Designing a minibinder for V-type proton ATPase subunit E

Our target is V-type proton ATPase subunit E from Candidatus Gallimonas.

Target sequence: MGKQDIIGRILSDAEAEASAMLEEAASRAESIRKDAEDAAAREREKAQKECEKKRLALLEGRRAAARLDAQKIALFGKRRVIDVVYGRAEDRLSKLEEGASLALVSSLLERYAEKGDEVVLAEDYPFLAGVKKLPVVREKALTVSDEGAKISGGVILRNSACDRDLSLSSLLAADKEAHQAELAGMLFPGKK

Starting minibinder: SALEAFEELAEELFDDIEEVLEEFEEEDDDDDDDDDDEEFVESVAALASFLIIRIYSLFNPDGEGEDEVRELARRLRRALLRRRRRR

Modelled complex:
């Protein structure tokens, strides 16, 4: 047995140990790399979920603001419509033909006139003679004034205690005020 | 008759309301969703119909002809909505 046979065996054993150490080191390196990759994937997934949450929250905030702006525009439009309807109603009720105009006046006197009241009509009221012939005027002993008031239509009732304003504008304004809750409900559909 | 005079009033009121709707369409030149615009027009038409019935009831306390006025308001509301959809 030569000196070189012993040296060859020593070198072979050393190479085997070195190879085993390198394999173990490679296996540990691969495990560390895989753990780092898994941790990075989890962090990426977490960040993506957080970003998506923030994106959805921002979009919802923008949509809520847009809905409020749309509601403001709709409210102004509905208020405009209310004003137009009441204004046009006053104008057209002041221009009723004789039969309808006298029926309107008769209805107001029947509801609101007290015995002995003075009835004042619009300055240019065209059917004053018809008003004087209304049955309610005799039944309540009313006095129909020949002097008019600066109103578009309806009547003003006077007695010694007070004046009561039953002009078209006052009646329509009182009706609008009395129904504010219903009007508000229609201004905000689906709500009470 | 009082009902005939009120029918003419109601028709004129709905024409005025359509003019108001045109004003708001011209001011709001947004190319927004048609569903929102249709809902607004329907809301305005319903409001106009309600107000017409209120005004009739205010000046006709015995309630004679109220069913006819409600039917008239429905017809005028439907006609307005049909004209608006053609645009």
């Amino acid at each position: 047995m030569g000196k070189q046979d012993i040296i060859g065996r020593i070198l072979s054993d050393a190479e085997a140990e070195a190879s085993a150490m390198l394999e173990e080191a490679a296996s540990r390196a691969e495990s560390i790399r895989k753990d780092a990759e898994d941790a990075a994937a989890r962090e990426r997934e977490k960040a993506q979920k957080e970003c998506e949450k923030k994106r959805l929250a921002l979009l919802e905030g923008r949509r809520a603001a847009a809905r409020l702006d749309a509601q403001k525009i709709a409210l102004f439009g509905k208020r405009r419509v209310i004003d137009v309807v009441y204004g046009r109603a006053e104008d057209r009720l002041s221009k009723l033909e004789e039969g309808a105009s006298l029926a309107l006046v008769s209805s107001l006197l029947e509801r609101y006139a007290e015995k002995g009241d003075e009835v004042v009509l619009a300055e240019d009221y065209p059917f004053l003679a018809g008003v004087k012939k209304l049955p309610v005027v005799r039944e309540k002993a009313l006095t129909v004034s020949d002097e008019g008031a600066k109103i578009s239509g309806g009547v003003i009732l006077r007695n010694s205690a007070c004046d009561r304003d039953l002009s078209l504008s006052s009646l329509l304004a009182a009706d609008k005020e009395a129904h504010q809750a219903e009007l508000a409900g229609m201004l905000f559909p689906g709500k009470k | 008759s009082a009902l005939e005079a009120f029918e003419e009033l109601a028709e004129e009121l709905f024409d005025d309301i359509e003019e108001v709707l045109e004003e708001f369409e011209e001011e709001d030149d947004d190319d927004d969703d048609d569903d929102d615009d249709e809902e607004f027009v329907e809301s305005v038409a319903a409001l106009a119909s309600f107000l017409i019935i209120r005004i009739y009831s205010l000046f006709n306390p015995d309630g004679e002809g109220e069913d006819e006025v409600r039917e008239l308001a429905r017809r005028l509301r439907r006609a307005l909505l049909r004209r608006r959809r053609r645009r």

Every structure here is modeled, and every effect on binding is an estimate that no experiment has tested.

We begin with the substitution Leu51Arg in the binder's second helix. This variant is predicted to bind far less tightly than the starting design, our best so far. Leu51 rests against the target's Ile82, Val85 and Tyr86, and with arginine there the binder has no reliable pose. Burying a charge in that greasy patch is the likely cost.

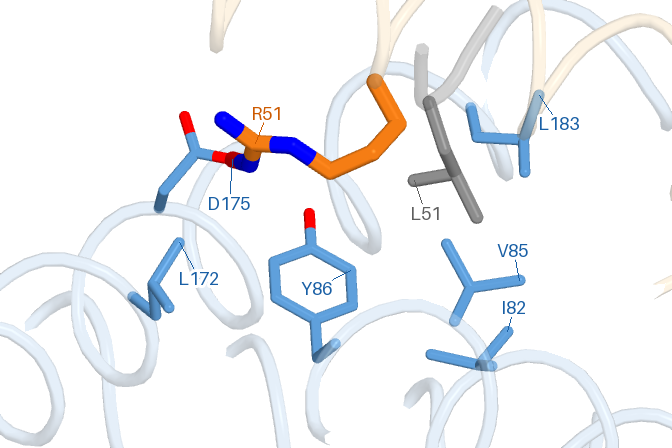
Leu51Arg near the target's Ile82, Val85 and Tyr86, with the old side chain gray, the new one orange and target residues blue. Dashes in these pictures mark polar contacts in a single prediction; a bond that most other predictions lack is treated as absent in the text.

Round two combines Ile17Leu, Phe24Tyr, Phe50Met and Leu51Arg. Of the two designs, the best so far is the better predicted binder by a wide margin. Contacts at stake include Ile17 with the target's Val85, Phe24 with its Gly77, and Phe50 with its Glu182, Leu183 and Met186. The pose is again uncertain, and since Leu51Arg does that alone, we learn little about the others.

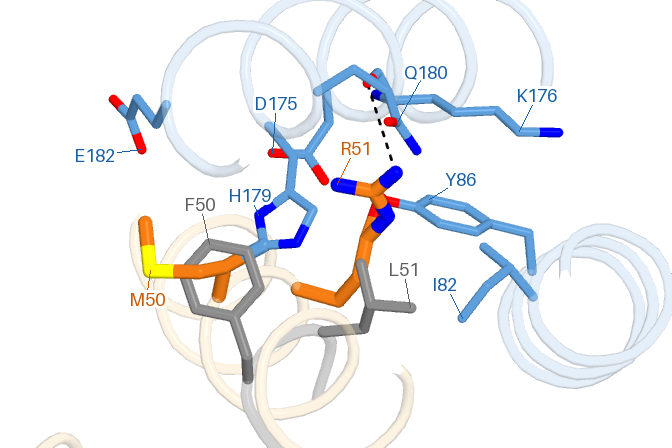
Leu51Arg and Phe50Met near the target's Ile82, Tyr86, His179 and Glu182.

Next come Leu13His, Glu23Pro, Ile55Val and Phe59Lys. I'd call this set a heavy loser for predicted binding. No dependable complex emerges. Lysine replaces a ring nestled among the target's Leu93, Leu104, Leu168, Leu171 and Leu172, while proline removes a salt bridge to its Arg80 and may kink the first helix. Either could hurt, but neither is isolated.

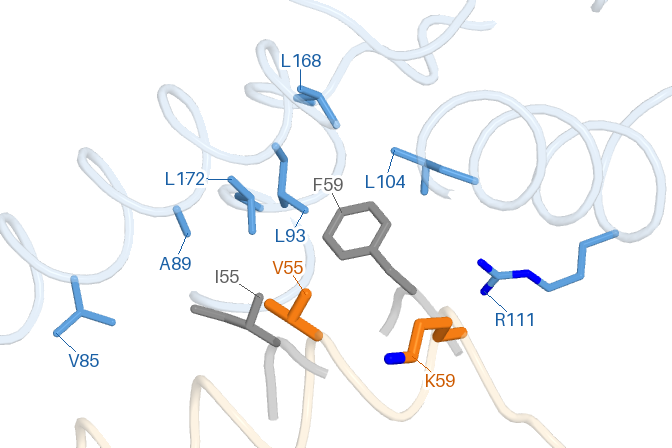
Phe59Lys and Ile55Val, overlaid on the earlier design's pose, near the target's Ala89, Leu93 and Leu104.

Round four tries Asp16Glu in the first helix. The variant is expected to bind about as tightly as the best design so far. Aspartate forms salt bridges with the target's Arg88 and Arg92. The longer glutamate keeps the bridge to Arg88 and leans on Val84, apparently an even trade. We keep aspartate.

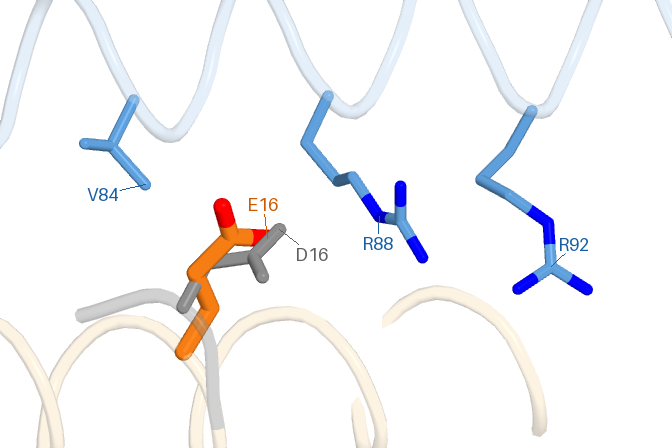
Asp16Glu with the target's Val84, Arg88 and Arg92.

Now take Ile17Leu, Ala46Asn, Leu51Gln and Leu58Val. Between this variant and the best design so far, the prediction strongly favors the latter. The variant cannot be placed with confidence. Glutamine brings a polar group to the target's Ile82 and Val85, a plausible problem even without a charge, though the other substitutions may contribute.

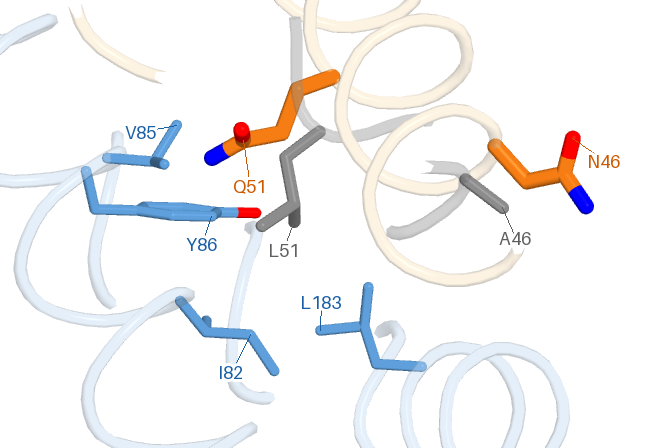
Leu51Gln and Ala46Asn near the target's Ile82, Val85, Tyr86 and Leu183.

Round six is Leu51Tyr alone. I'd count it a loser for predicted binding, though less severe than arginine. Tyrosine keeps leucine's contacts with the target's Ile82, Val85 and Tyr86 and also reaches Leu183. More contact does not help here, perhaps because the bulky ring and its hydroxyl suit the pocket less well.

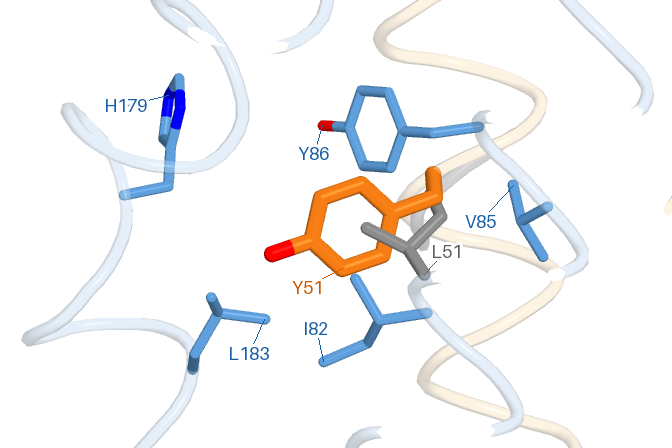
Leu51Tyr with the target's Ile82, Val85, Tyr86 and Leu183.

Round seven brings Ser1Tyr, Phe24Gly, Phe50Ile and Leu51Lys. This variant is computed to bind much more weakly than the best design so far. Its pose is unresolved. A charge at binder position 51 is again suspect, but the rings that lay against the target's Gly77 and Met186 are also gone.

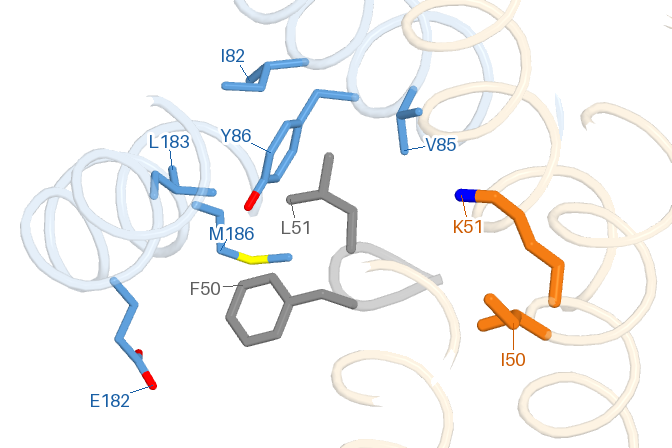
Leu51Lys and Phe50Ile, overlaid on the earlier design's pose, near the target's Ile82, Tyr86 and Met186.

We move to Leu9Asp, Phe24Tyr, Leu47Gly and Ile55Phe. Of the two, the best design so far is by far the stronger predicted binder. The variant finds no convincing position. Glycine strips away the side chain lying against the target's Lys78, Val81, Ile82 and Met186, and phenylalanine may crowd its Ala89. We cannot separate these effects.

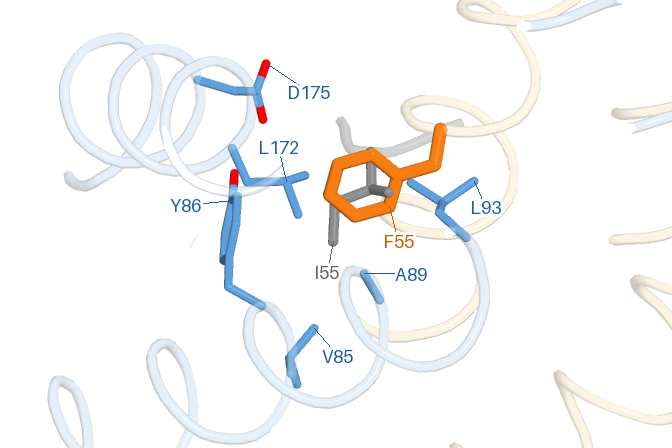
Ile55Phe near the target's Val85, Ala89 and Leu93.

Round nine tests Ser1Arg, Leu13Gln, Val20Trp and Leu47Phe. I'd call the combination a loser for predicted binding. Gln13 hydrogen bonds to the backbone of the target's Val85, Trp20 covers its Val81 and Val84, and Phe47 moves from its Val81 and Met186 toward Leu183 and Leu187. Arg1 makes no lasting contact. Meanwhile, the binder's Leu58 loses its backbone hydrogen bond to the target's Arg111, so the larger side chains may disturb the fit farther along.

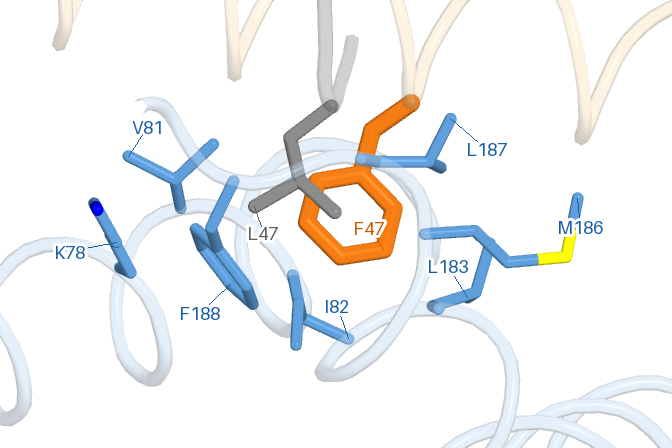
Leu47Phe with the target's Val81, Ile82, Leu183 and Leu187.

Then comes Glu12Trp. Its predicted binding roughly matches that of the best design so far. Glutamate both touches the target's Arg92 and forms a salt bridge with it. Tryptophan keeps only the packing, while the binder's Leu9 gains contact with the target's Leu93. That bridge seems replaceable, but with nothing gained, glutamate stays.

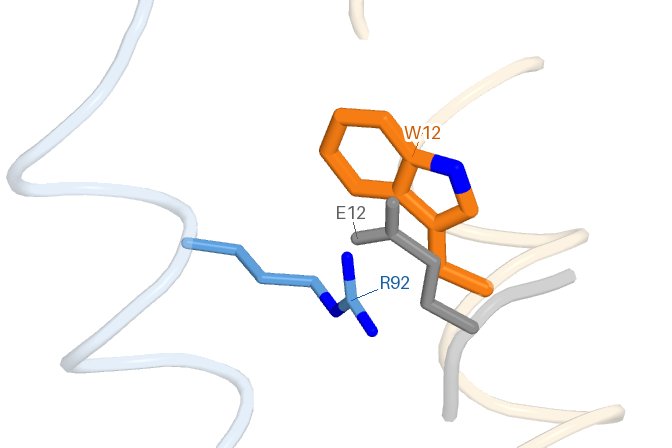
Glu12Trp beside the target's Arg92.

Round eleven combines Asp16Lys, Glu23His, Phe24Ala and Leu58Gly. Of the two designs, the best so far has much the better predicted affinity. No trustworthy pose remains. Lysine puts a positive charge where the target presents Arg88 and Arg92, histidine replaces the acid paired with its Arg80, and glycine removes the side chain against its Asp175. The damage may be shared.

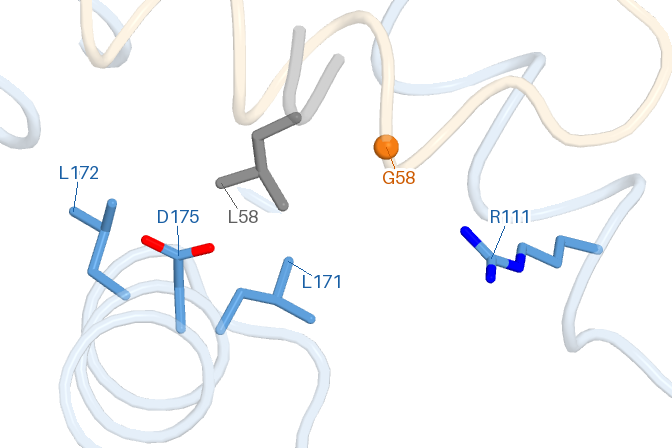
Leu58Gly near the target's Arg111, Leu172 and Asp175.

Next are Glu12Asp, Leu13His, Phe40Val and Phe59Leu. I'd rate this set a large loss for predicted binding. The placement is uncertain here too. Smaller side chains replace the rings against the target's Ala74, Gly77 and Lys78 and within its leucine cluster, and a polar histidine faces its Val85. Thinner hydrophobic packing is one possible explanation.

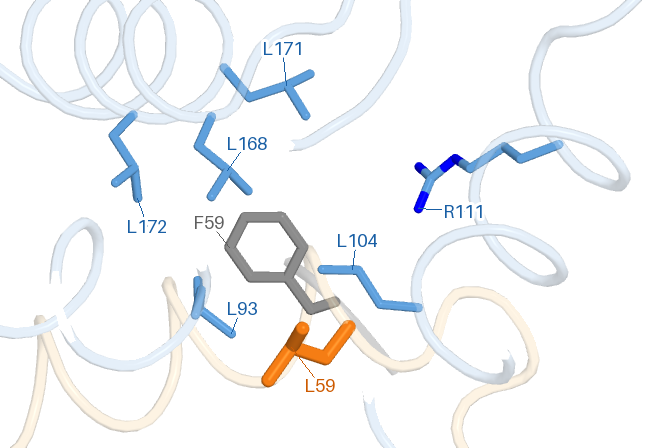
Phe59Leu among the target's Leu93, Leu104, Leu168, Leu171 and Leu172.

Round thirteen tries Glu12Met, Leu13Lys, Phe24Leu and Pro61Gln. The variant is modeled to bind far less tightly than the best design so far. It has no well-defined pose. Lysine replaces a leucine lying against the target's Val85 and Arg88, which could add repulsion, and the loop loses the proline touching its Arg111. No single culprit is established.

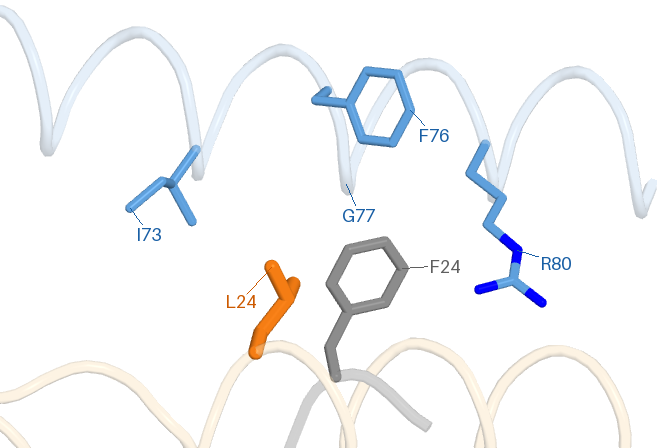
Phe24Leu near the target's Ile73, Phe76, Gly77 and Arg80.

Now consider Asp16Asn. Neither this variant nor the best design so far comes out as the better predicted binder. The salt bridges to the target's Arg88 and Arg92 give way to a hydrogen bond with Arg88. Together with the glutamate result, this suggests a polar partner for Arg88 is enough. Aspartate stays.

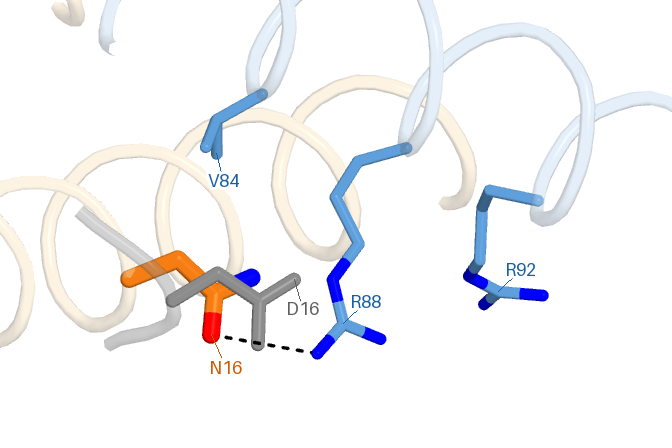
Asp16Asn with the target's Val84, Arg88 and Arg92.

Round fifteen is Ala5Glu, near the start of the first helix. I'd call it a big winner for predicted binding, and we carry it forward. Alanine only grazes the target's Leu96 and Ala100, whereas glutamate lies against its Glu97 and Ala100. The pose shifts, bringing the binder's Ala2, Leu9 and Val20 onto the target's Ala100, Leu93 and Val81, respectively, while some other contacts drop away. This reseating may be the benefit, but the contacts do not fully explain it, since Glu5 sits near a like charge.

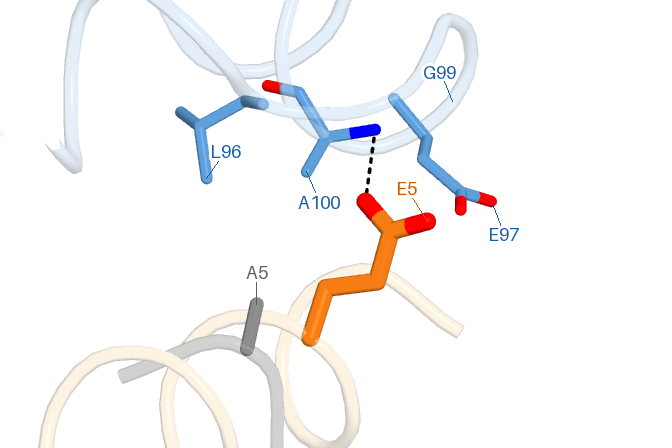
Ala5Glu with the target's Leu96, Glu97, Gly99 and Ala100.

On that design we try Leu9Val. The variant is predicted to bind less tightly than the best design so far. Leucine reaches the target's Arg92 and Leu93, while valine touches Leu96 instead. The pose moves again, and the binder's Ala2 leaves the target's Ala100. Valine is shorter and less suited to a helix, and either could matter. Leucine stays.

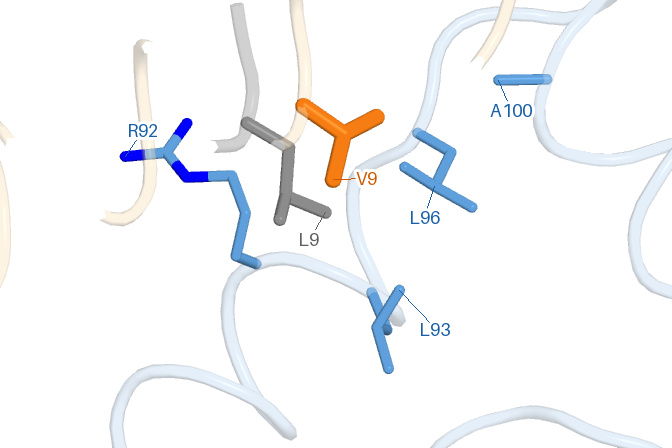
Leu9Val with the target's Arg92, Leu93, Leu96 and Ala100.

Round seventeen combines Glu5Phe, Asp16Trp, Asp33Gln and Phe40Asp. Of the two, the best design so far is much the better predicted binder. Phe5 settles against the target's Leu93, Leu96 and Ala100, and Trp16 trades its salt bridges for packing and a hydrogen bond to the target's Asp69. Gln33, in a loop, stays out of the interface. Asp40 pairs with the target's Lys78 but gives up packing on Val81 and Met186. The pose shifts, and the new contacts apparently fail to repay what is lost.

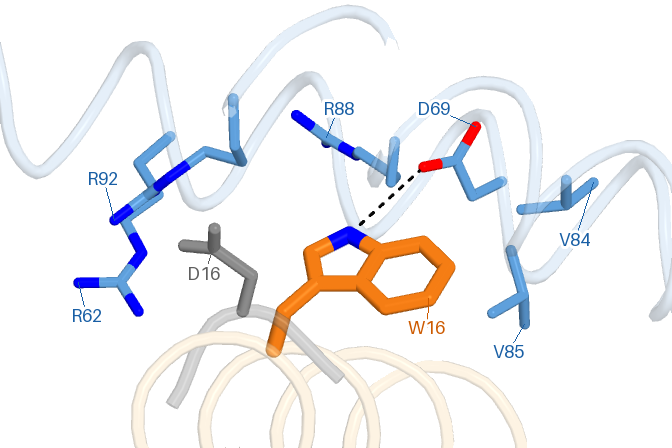
Asp16Trp with the target's Asp69, Val84, Val85 and Arg88.

Round eighteen brings Ala2Leu, Glu27Ala, Ser43Gly and Phe59Met. I'd call this set a winner for predicted binding, and we keep all four. Leu2 extends from the target's Ala100 to Ala103. Met59 keeps the target's Leu104 and gains Ala100, giving up Leu93, Leu108 and Leu171. Gly43 only brushes the target's Met186, and position 27 makes no steady contact either way. Elsewhere, the binder's Asp16 gains a salt bridge to the target's Arg62. Better packing around the target's Ala100 may help, but no substitution can take the credit alone.

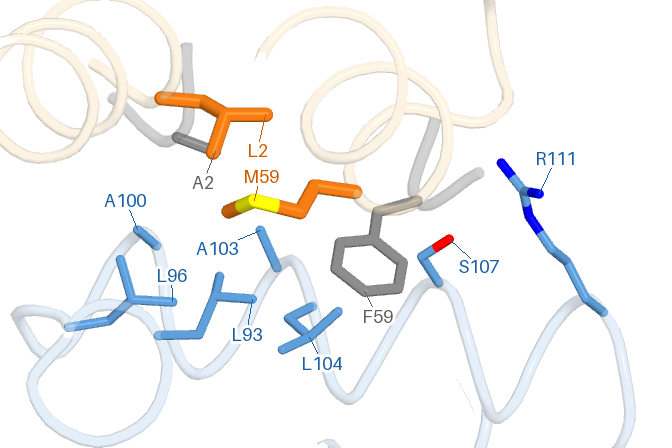
Phe59Met and Ala2Leu near the target's Ala100, Ala103 and Leu104.

That makes this the best design overall. It carries Ala2Leu, Ala5Glu, Glu27Ala, Ser43Gly and Phe59Met, has a confidently modeled interface, and is predicted to bind far better than the start.

Final minibinder: SLLEEFEELAEELFDDIEEVLEEFEEADDDDDDDDDDEEFVEGVAALASFLIIRIYSLMNPDGEGEDEVRELARRLRRALLRRRRRR

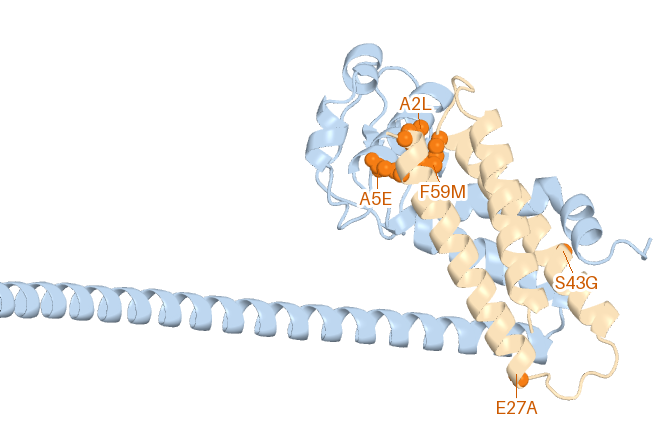
The final complex, with the target pale blue, the binder pale orange and side chains that differ from the start as orange spheres.

So what does this target want? The predictions favor a hydrophobic face along its Val81, Ile82, Val85, Tyr86 and Ala89, supplied by the binder's Leu13, Ile17, Phe40, Leu47 and Leu51, with Phe50 against the target's Leu183 and Met186. The evidence is firmest at position 51, where leucine beats tyrosine and arginine. Around the target's Leu93, Ala100 and Leu104, they favor leucine over valine at binder position 9, glutamate over alanine at 5 and, as part of a group, leucine at 2 and methionine at 59.

Along the target's arginines, the binder's Glu12, Asp16, Glu19 and Glu23 form salt bridges, though position 12 tolerates tryptophan and 16 tolerates glutamate or asparagine. The binder's Arg54 pairs with the target's Asp175. The predictions argue against charged or polar side chains in the hydrophobic core and, less certainly, against hollowing it out or facing those arginines with lysine. Extra bulk or an added salt bridge does not by itself promise a better design.